# Designing a minibinder for Pristionchus prefoldin subunit 2

Target, prefoldin subunit 2: MTDTKAADDQKAIVEHFQKLRDEQASVVSEISRVEEEIREFDRVLKLLNELDGDRTCHHLVSDSLVEMKVKEIVPFLTNNHNMLSQLKDSLNENLVVKGKELNAHKEKHNIRFITEKEAMAMRQQQLDVQGKK

Starting binder: QARRRRASASREDRRRRFREIFEALWIIAESLARILSGSGGGSPDDLPILQALLKRFRQALRALREIAEEELEAQ

Co-folded model of the target and the binder:
């Protein structure tokens, strides 16, 4: 009967482990999205550098409250590109931290990655102890 | 005259779109800087916010690319 209480505690531990795994997967997905945006950003910068520095911006922003030339736009966009790269680095650091949390939780509660074969062997052993004495 | 008006309206439309895109990129950059100064993207609560910001960033960059391509073709 104490096995029911222990089973409930084990279930909560496994559920928390799965939550951490889901969070890790979300970080991996977000890193992939950031990398995609960095590539698009590089393409846009390449295109803007092909334009005459004064021509496009002068025509586009000459009547604005803040006039910017193409030469000024490229440094501004380069700064935004640097922020995306910093975000990518931060997400990778988060991934490392999350991996350490997963390992710590796994070791604290003796959770191991086991093969399906190992899981079946352990389940059969448990059944043998309970029912076949 | 109609041609001149149409060309002037098109340039004015591109100028307005260009300003709007830069304003959006500025706001997005400030939001990203705030997250980088705080958790650095380390909190699970930040991930939905980052996803929304990155989607807006992609939209703004795509719009800027389209304007640049239009300008290159028109000139």

All structures and binding effects here are computed, not measured, and may be mistaken.

## Trial 1

The binder's Arg16, in its first helix, has no lasting target contact. Does predicted binding rise after R16E?

Yes, it rises, and this becomes the current lead. Glu16 makes no lasting contact either, so the cause is unclear, though it may ease repulsion within this arginine-rich helix.

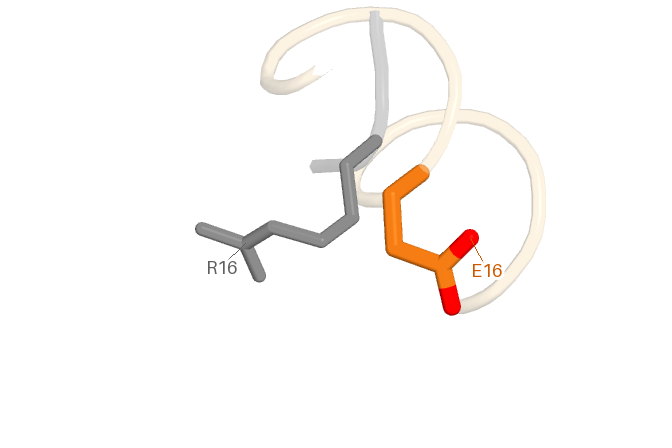
R16E, with old side chain gray and new orange; target residues, blue in close-ups, are too distant to appear. Here and below, any dashes link polar atoms that lie close in one sampled model; the discussion ignores those that don't recur across predictions.

## Trial 2

The binder's Ala33 grazes the target's Met83, loop residue Gly41 brushes Leu87, Leu91 and Asn94, and Glu71 rests on Leu51. Do A33T, G41Y and E71Y improve predicted affinity?

No, it drops sharply, and the current lead stands. The binder cannot be placed reliably. A bulky tyrosine may crowd the interface, but no single mutation can be blamed.

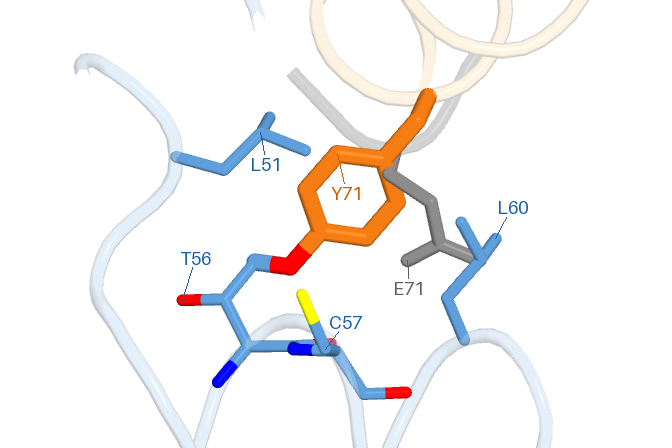
E71Y beside the target's Leu51, Thr56, Cys57 and Leu60.

## Trial 3

The binder's Arg15 lies against the target's Leu65, Ala29 skims Phe76, Asn80 and Met83, and Arg58 forms salt bridges with Glu36 and Glu37. Would R15G, A29S and R58K cost predicted binding?

No, the binder gains, and all three are carried forward. Gly15 only grazes the target's Val66, and Lys58 leans on Glu37 without the salt bridges. Ser29 adds a hydrogen bond to Asn80, a plausible but unisolated contributor.

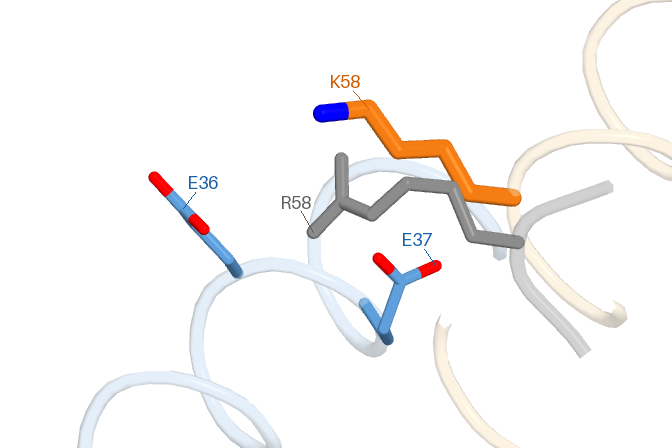
R58K beside the target's Glu36 and Glu37.

## Trial 4

The binder's Ser29 hydrogen-bonds to the target's Asn80, Leu36 and Leu50 share Leu87, and Lys58 meets Glu37. Does modelled binding rise after S29N, L36M, L50F and K58R?

No, it falls steeply, and the mutations are discarded. No dependable binding position emerges. Arg58 was accommodated earlier, so crowding by the other, larger replacements seems likelier.

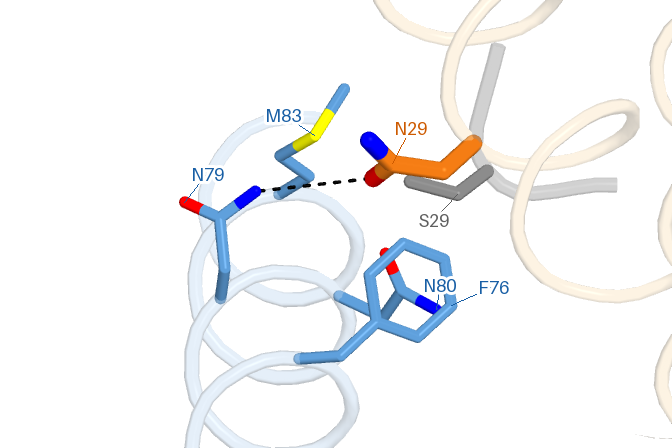
S29N near the target's Phe76, Asn79, Asn80 and Met83.

## Trial 5

The binder's Glu16 has no stable partner, Ser29 bonds to the target's Asn80, Leu50 covers Leu87, and Leu61 sits against Glu40, Phe41 and Val44. Can you tell whether E16W, S29M, L50N and L61V improve predicted affinity?

It drops heavily, so the current lead stays. The complex is too uncertain to read contacts from. Polar Asn50 and shorter Val61 could both weaken hydrophobic packing.

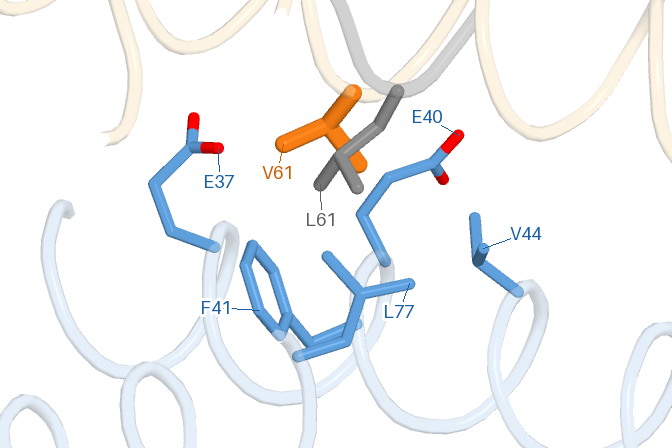
L61V with the target's Glu37, Glu40, Phe41, Val44 and Leu77.

## Trial 6

The binder's Arg19 lies against the target's similarly charged Lys69, Leu25 hardly reaches Ile73, Leu77 and Asn80, and Gly41 brushes Leu87, Leu91 and Asn94. True or false: would R19A, L25F and G41V cost predicted binding?

False; the binder gains, and this becomes the current lead. Ala19 touches the target's His58, while Phe25 nestles against Phe41, Phe76 and Leu77. Val41 meets Ser90 and Leu91, and its backbone hydrogen-bonds to Asn94. Less repulsion and fuller packing may both contribute.

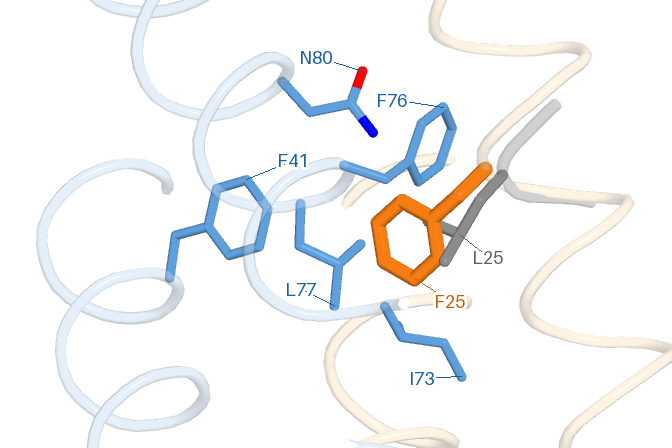
L25F among the target's Phe41, Ile73, Phe76, Leu77 and Asn80.

## Trial 7

The binder's Glu16 lacks a regular contact, Leu54 in the second helix covers the target's Val34, and terminal Gln75 touches Leu51. Does computed binding rise after E16R, L54A and Q75D?

No, it falls sharply, and the set is rejected. Asp75 gains a salt bridge to the target's Arg55, but Ala54 loses Val34 and only skims Glu30 and Glu37. Arg16 still has no partner. Lost hydrophobic cover and undoing the first trial's mutation are both plausible causes.

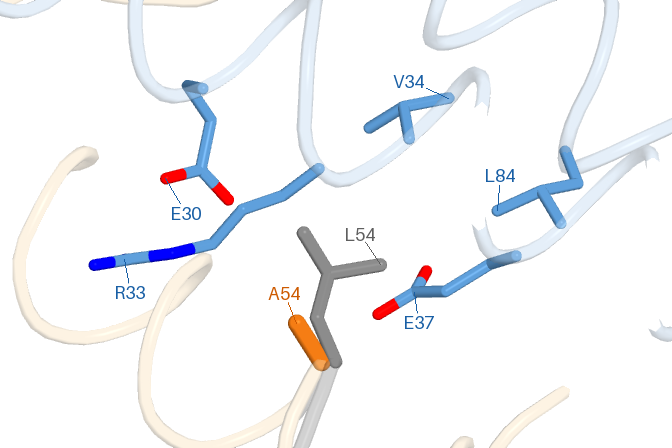
L54A near the target's Glu30, Arg33, Val34, Glu37 and Leu84.

## Trial 8

The binder's Ser29 bonds to the target's Asn80, Leu50 contacts Glu30, Leu87 and Leu91, and Leu54 meets Val34. Do S29P, L50Y and L54I improve modelled affinity?

No, it drops greatly, leaving the current lead in place. The binder finds no convincing placement. Proline may disrupt the first helix, and the leucine replacements may fit poorly.

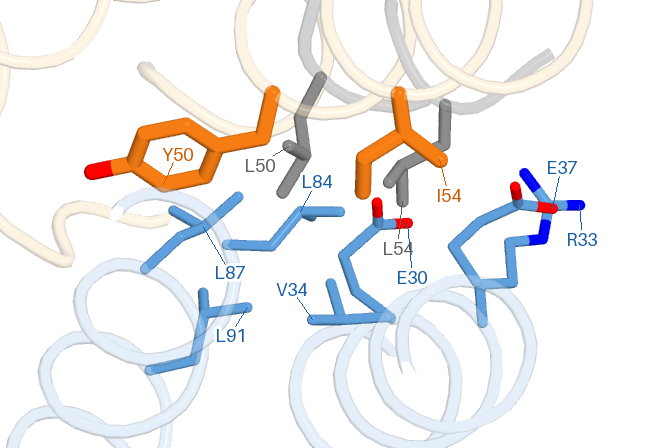
L54I and L50Y near the target's Glu30, Val34, Leu87 and Leu91.

## Trial 9

On the binder's second helix, Gln51 hydrogen-bonds to the target's Glu30, Phe57 meets Phe41 and Leu84, and Leu64 covers Val44 and Leu48. Arg65 pairs with Glu40 but lies near positive Arg43. Would Q51S, F57Y, L64M and R65H cost predicted binding?

No, the binder gains, and all four join the current lead. Ser51 hydrogen-bonds to the target's Arg33. Tyr57 keeps the ring's packing and bonds to Asn80, while the binder's Ser29 lets go of it. Met64 also reaches the target's Leu77, and His65 hydrogen-bonds to Glu40 without the repulsion from Arg43. Any of these could help.

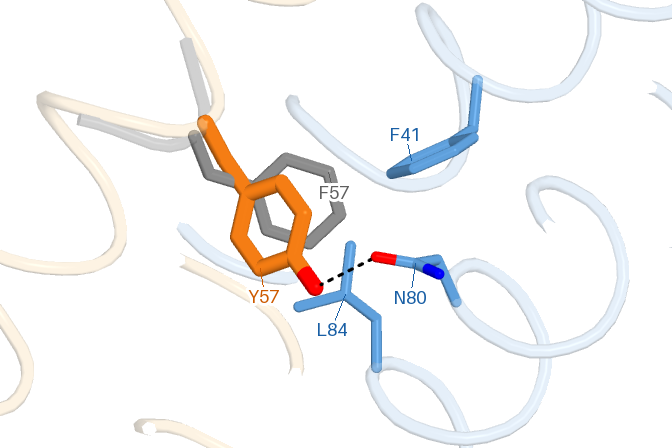
F57Y with the target's Phe41, Asn80 and Leu84.

## Trial 10

The binder's Arg5, near its N-terminus, has no persistent target contact. Does predicted binding rise after R5K?

No, it stays about flat, and Arg5 remains. Lys5 is equally detached and keeps the charge, which probably explains the indifference.

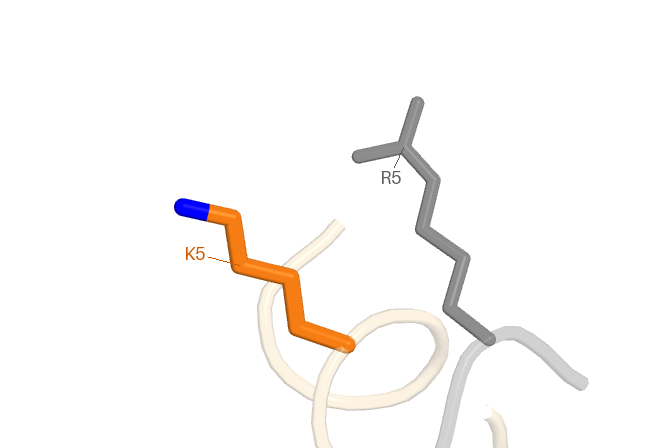
R5K, with the old binder overlaid on the new pose and no target residue close enough to draw.

## Trial 11

The binder's Phe18 rests on the target's Leu51 and Cys57, Phe22 on Met68, Ile73 and Phe76, and Gly42 grazes Val27, Leu91 and Asn94. Do F18L, F22M and G42Q improve computed affinity?

No, it drops steeply, and none is kept. Leu18 trades the target's Leu51 for Ile73, Met22 loses Ile73, and Gln42 only brushes Asn94. The binder's Arg11 also leaves the target's Arg55. The rings may fill this hydrophobic surface better, although losing the flexible glycine could matter too.

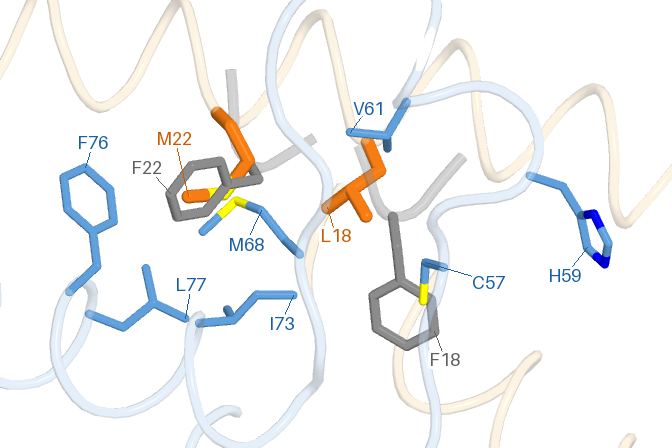
F18L and F22M near the target's Cys57, Met68, Ile73 and Phe76.

## Trial 12

The binder's Trp26 lies against the target's Phe76. True or false: would W26F cost predicted binding?

False; binding is roughly retained, and the current lead keeps Trp26. Phe26 meets the same partner, suggesting that a smaller aromatic ring suffices.

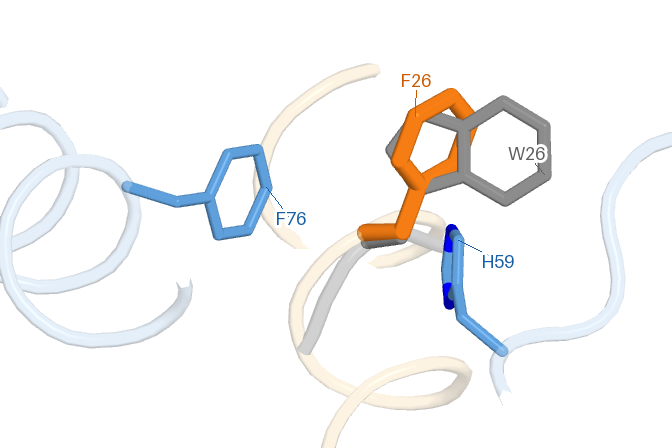
W26F beside the target's His59 and Phe76.

## Trial 13

The binder's Trp26 touches the target's Phe76, Gly42 skims Val27, Leu91 and Asn94, and Leu72 meets Glu50 and Leu51. Does modelled binding rise after W26F, G42Q and L72I?

No, it falls, and the set is dropped. Phe26 keeps the target's Phe76, Gln42 grazes Asn94, and Ile72 adds Leu47. Since W26F alone was neutral, suspicion rests on a stiffened loop at 42 or isoleucine's branching at 72.

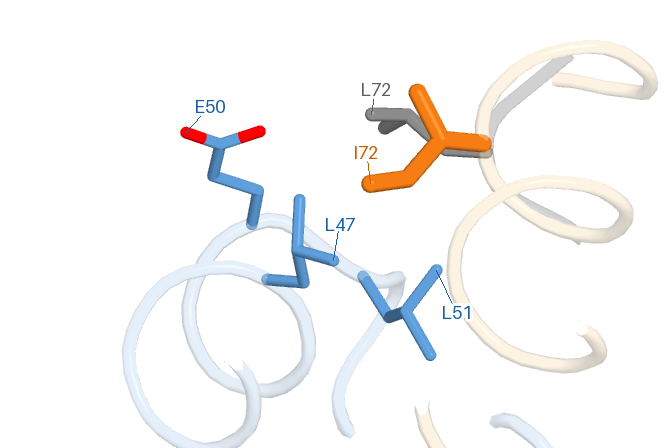
L72I beside the target's Leu47, Glu50 and Leu51.

## Trial 14

The binder's Arg17 has no enduring target contact. Does R17A improve predicted affinity?

No, affinity is about steady, and Arg17 stays. Ala17 also lacks a partner, so this side chain seems to contribute little.

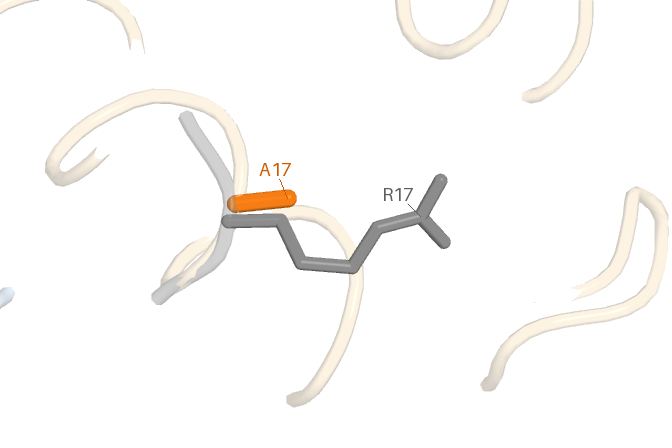
R17A, with no target residue near enough to show.

## Trial 15

The binder's Phe18 contacts the target's Leu51 and Cys57, Phe25 meets Phe41 and Leu77, and Leu54 covers Arg33 and Val34. Would F18Y, F25W and L54M cost predicted binding?

Yes, a great deal, so the current lead holds. Trp25 adds the target's Phe76 and Met54 swaps Arg33 for Leu84, but Tyr18 loses stable contact and the binder's Arg11 leaves the target's Arg55. The added hydroxyl or bulk may unseat the first helix.

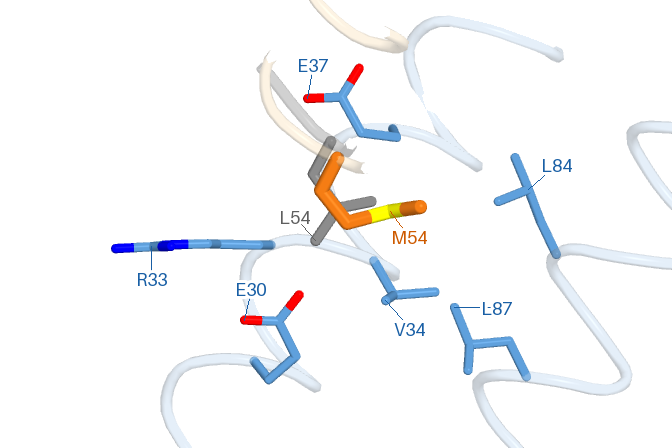
L54M near the target's Arg33, Val34, Leu84 and Leu87.

## Trial 16

The binder's Ala33 only grazes the target's Met83. Does computed binding rise after A33Q?

No, it stays essentially level, and Ala33 remains. Gln33 settles against the target's Met83, but this extra contact apparently adds little.

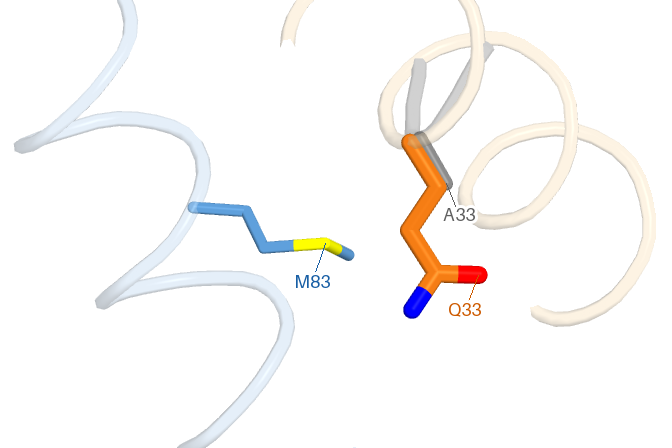
A33Q beside the target's Met83.

## What this target wants

The best design comes from trial 9, includes the mutations from trials 1, 3 and 6, and is predicted to bind far better than the starting binder.

Final binder: QARRRRASASREDRGERFAEIFEAFWIISESLARILSGSGVGSPDDLPILSALLKRYKQALRAMHEIAEEELEAQ

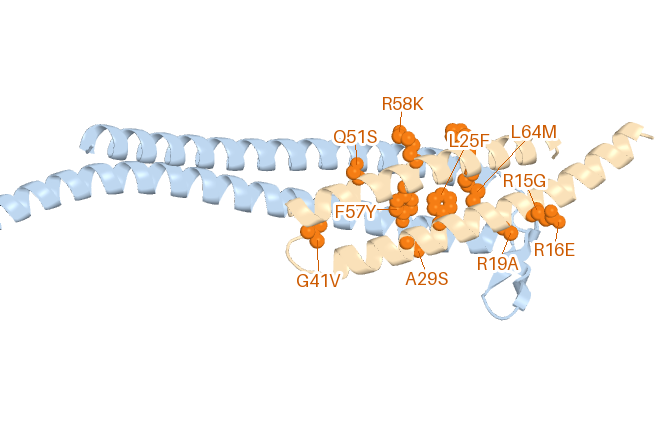
The final complex, target pale blue and binder pale orange, with changed side chains as orange spheres.

The predictions favor aromatic residues along the binder's first helix: Phe18 against the target's Leu51 and Cys57, Phe22 against Met68, Ile73 and Phe76, and Phe25 against Phe41 and Leu77. Tryptophan or phenylalanine suits binder position 26.

They also favor hydrophobic packing by the binder's Leu36 and Leu50 on the target's Leu87, Leu54 on Val34, and Leu61 and Met64 on Val44. Polar partners complete the modelled interface: the binder's Ser51 with the target's Arg33, Tyr57 with Asn80, Lys58 with Glu36 and Glu37, His65 with Glu40, and the Val41 backbone with Asn94. Away from the interface, binder position 16 fares better as glutamate than arginine.

The predictions discourage replacing the binder's Phe18, Gly42, Leu50 or Leu54, putting asparagine, methionine or proline at 29, and placing positive charges near the target's Arg43 or Lys69. These cautions rest on grouped mutations, so each position's share remains uncertain.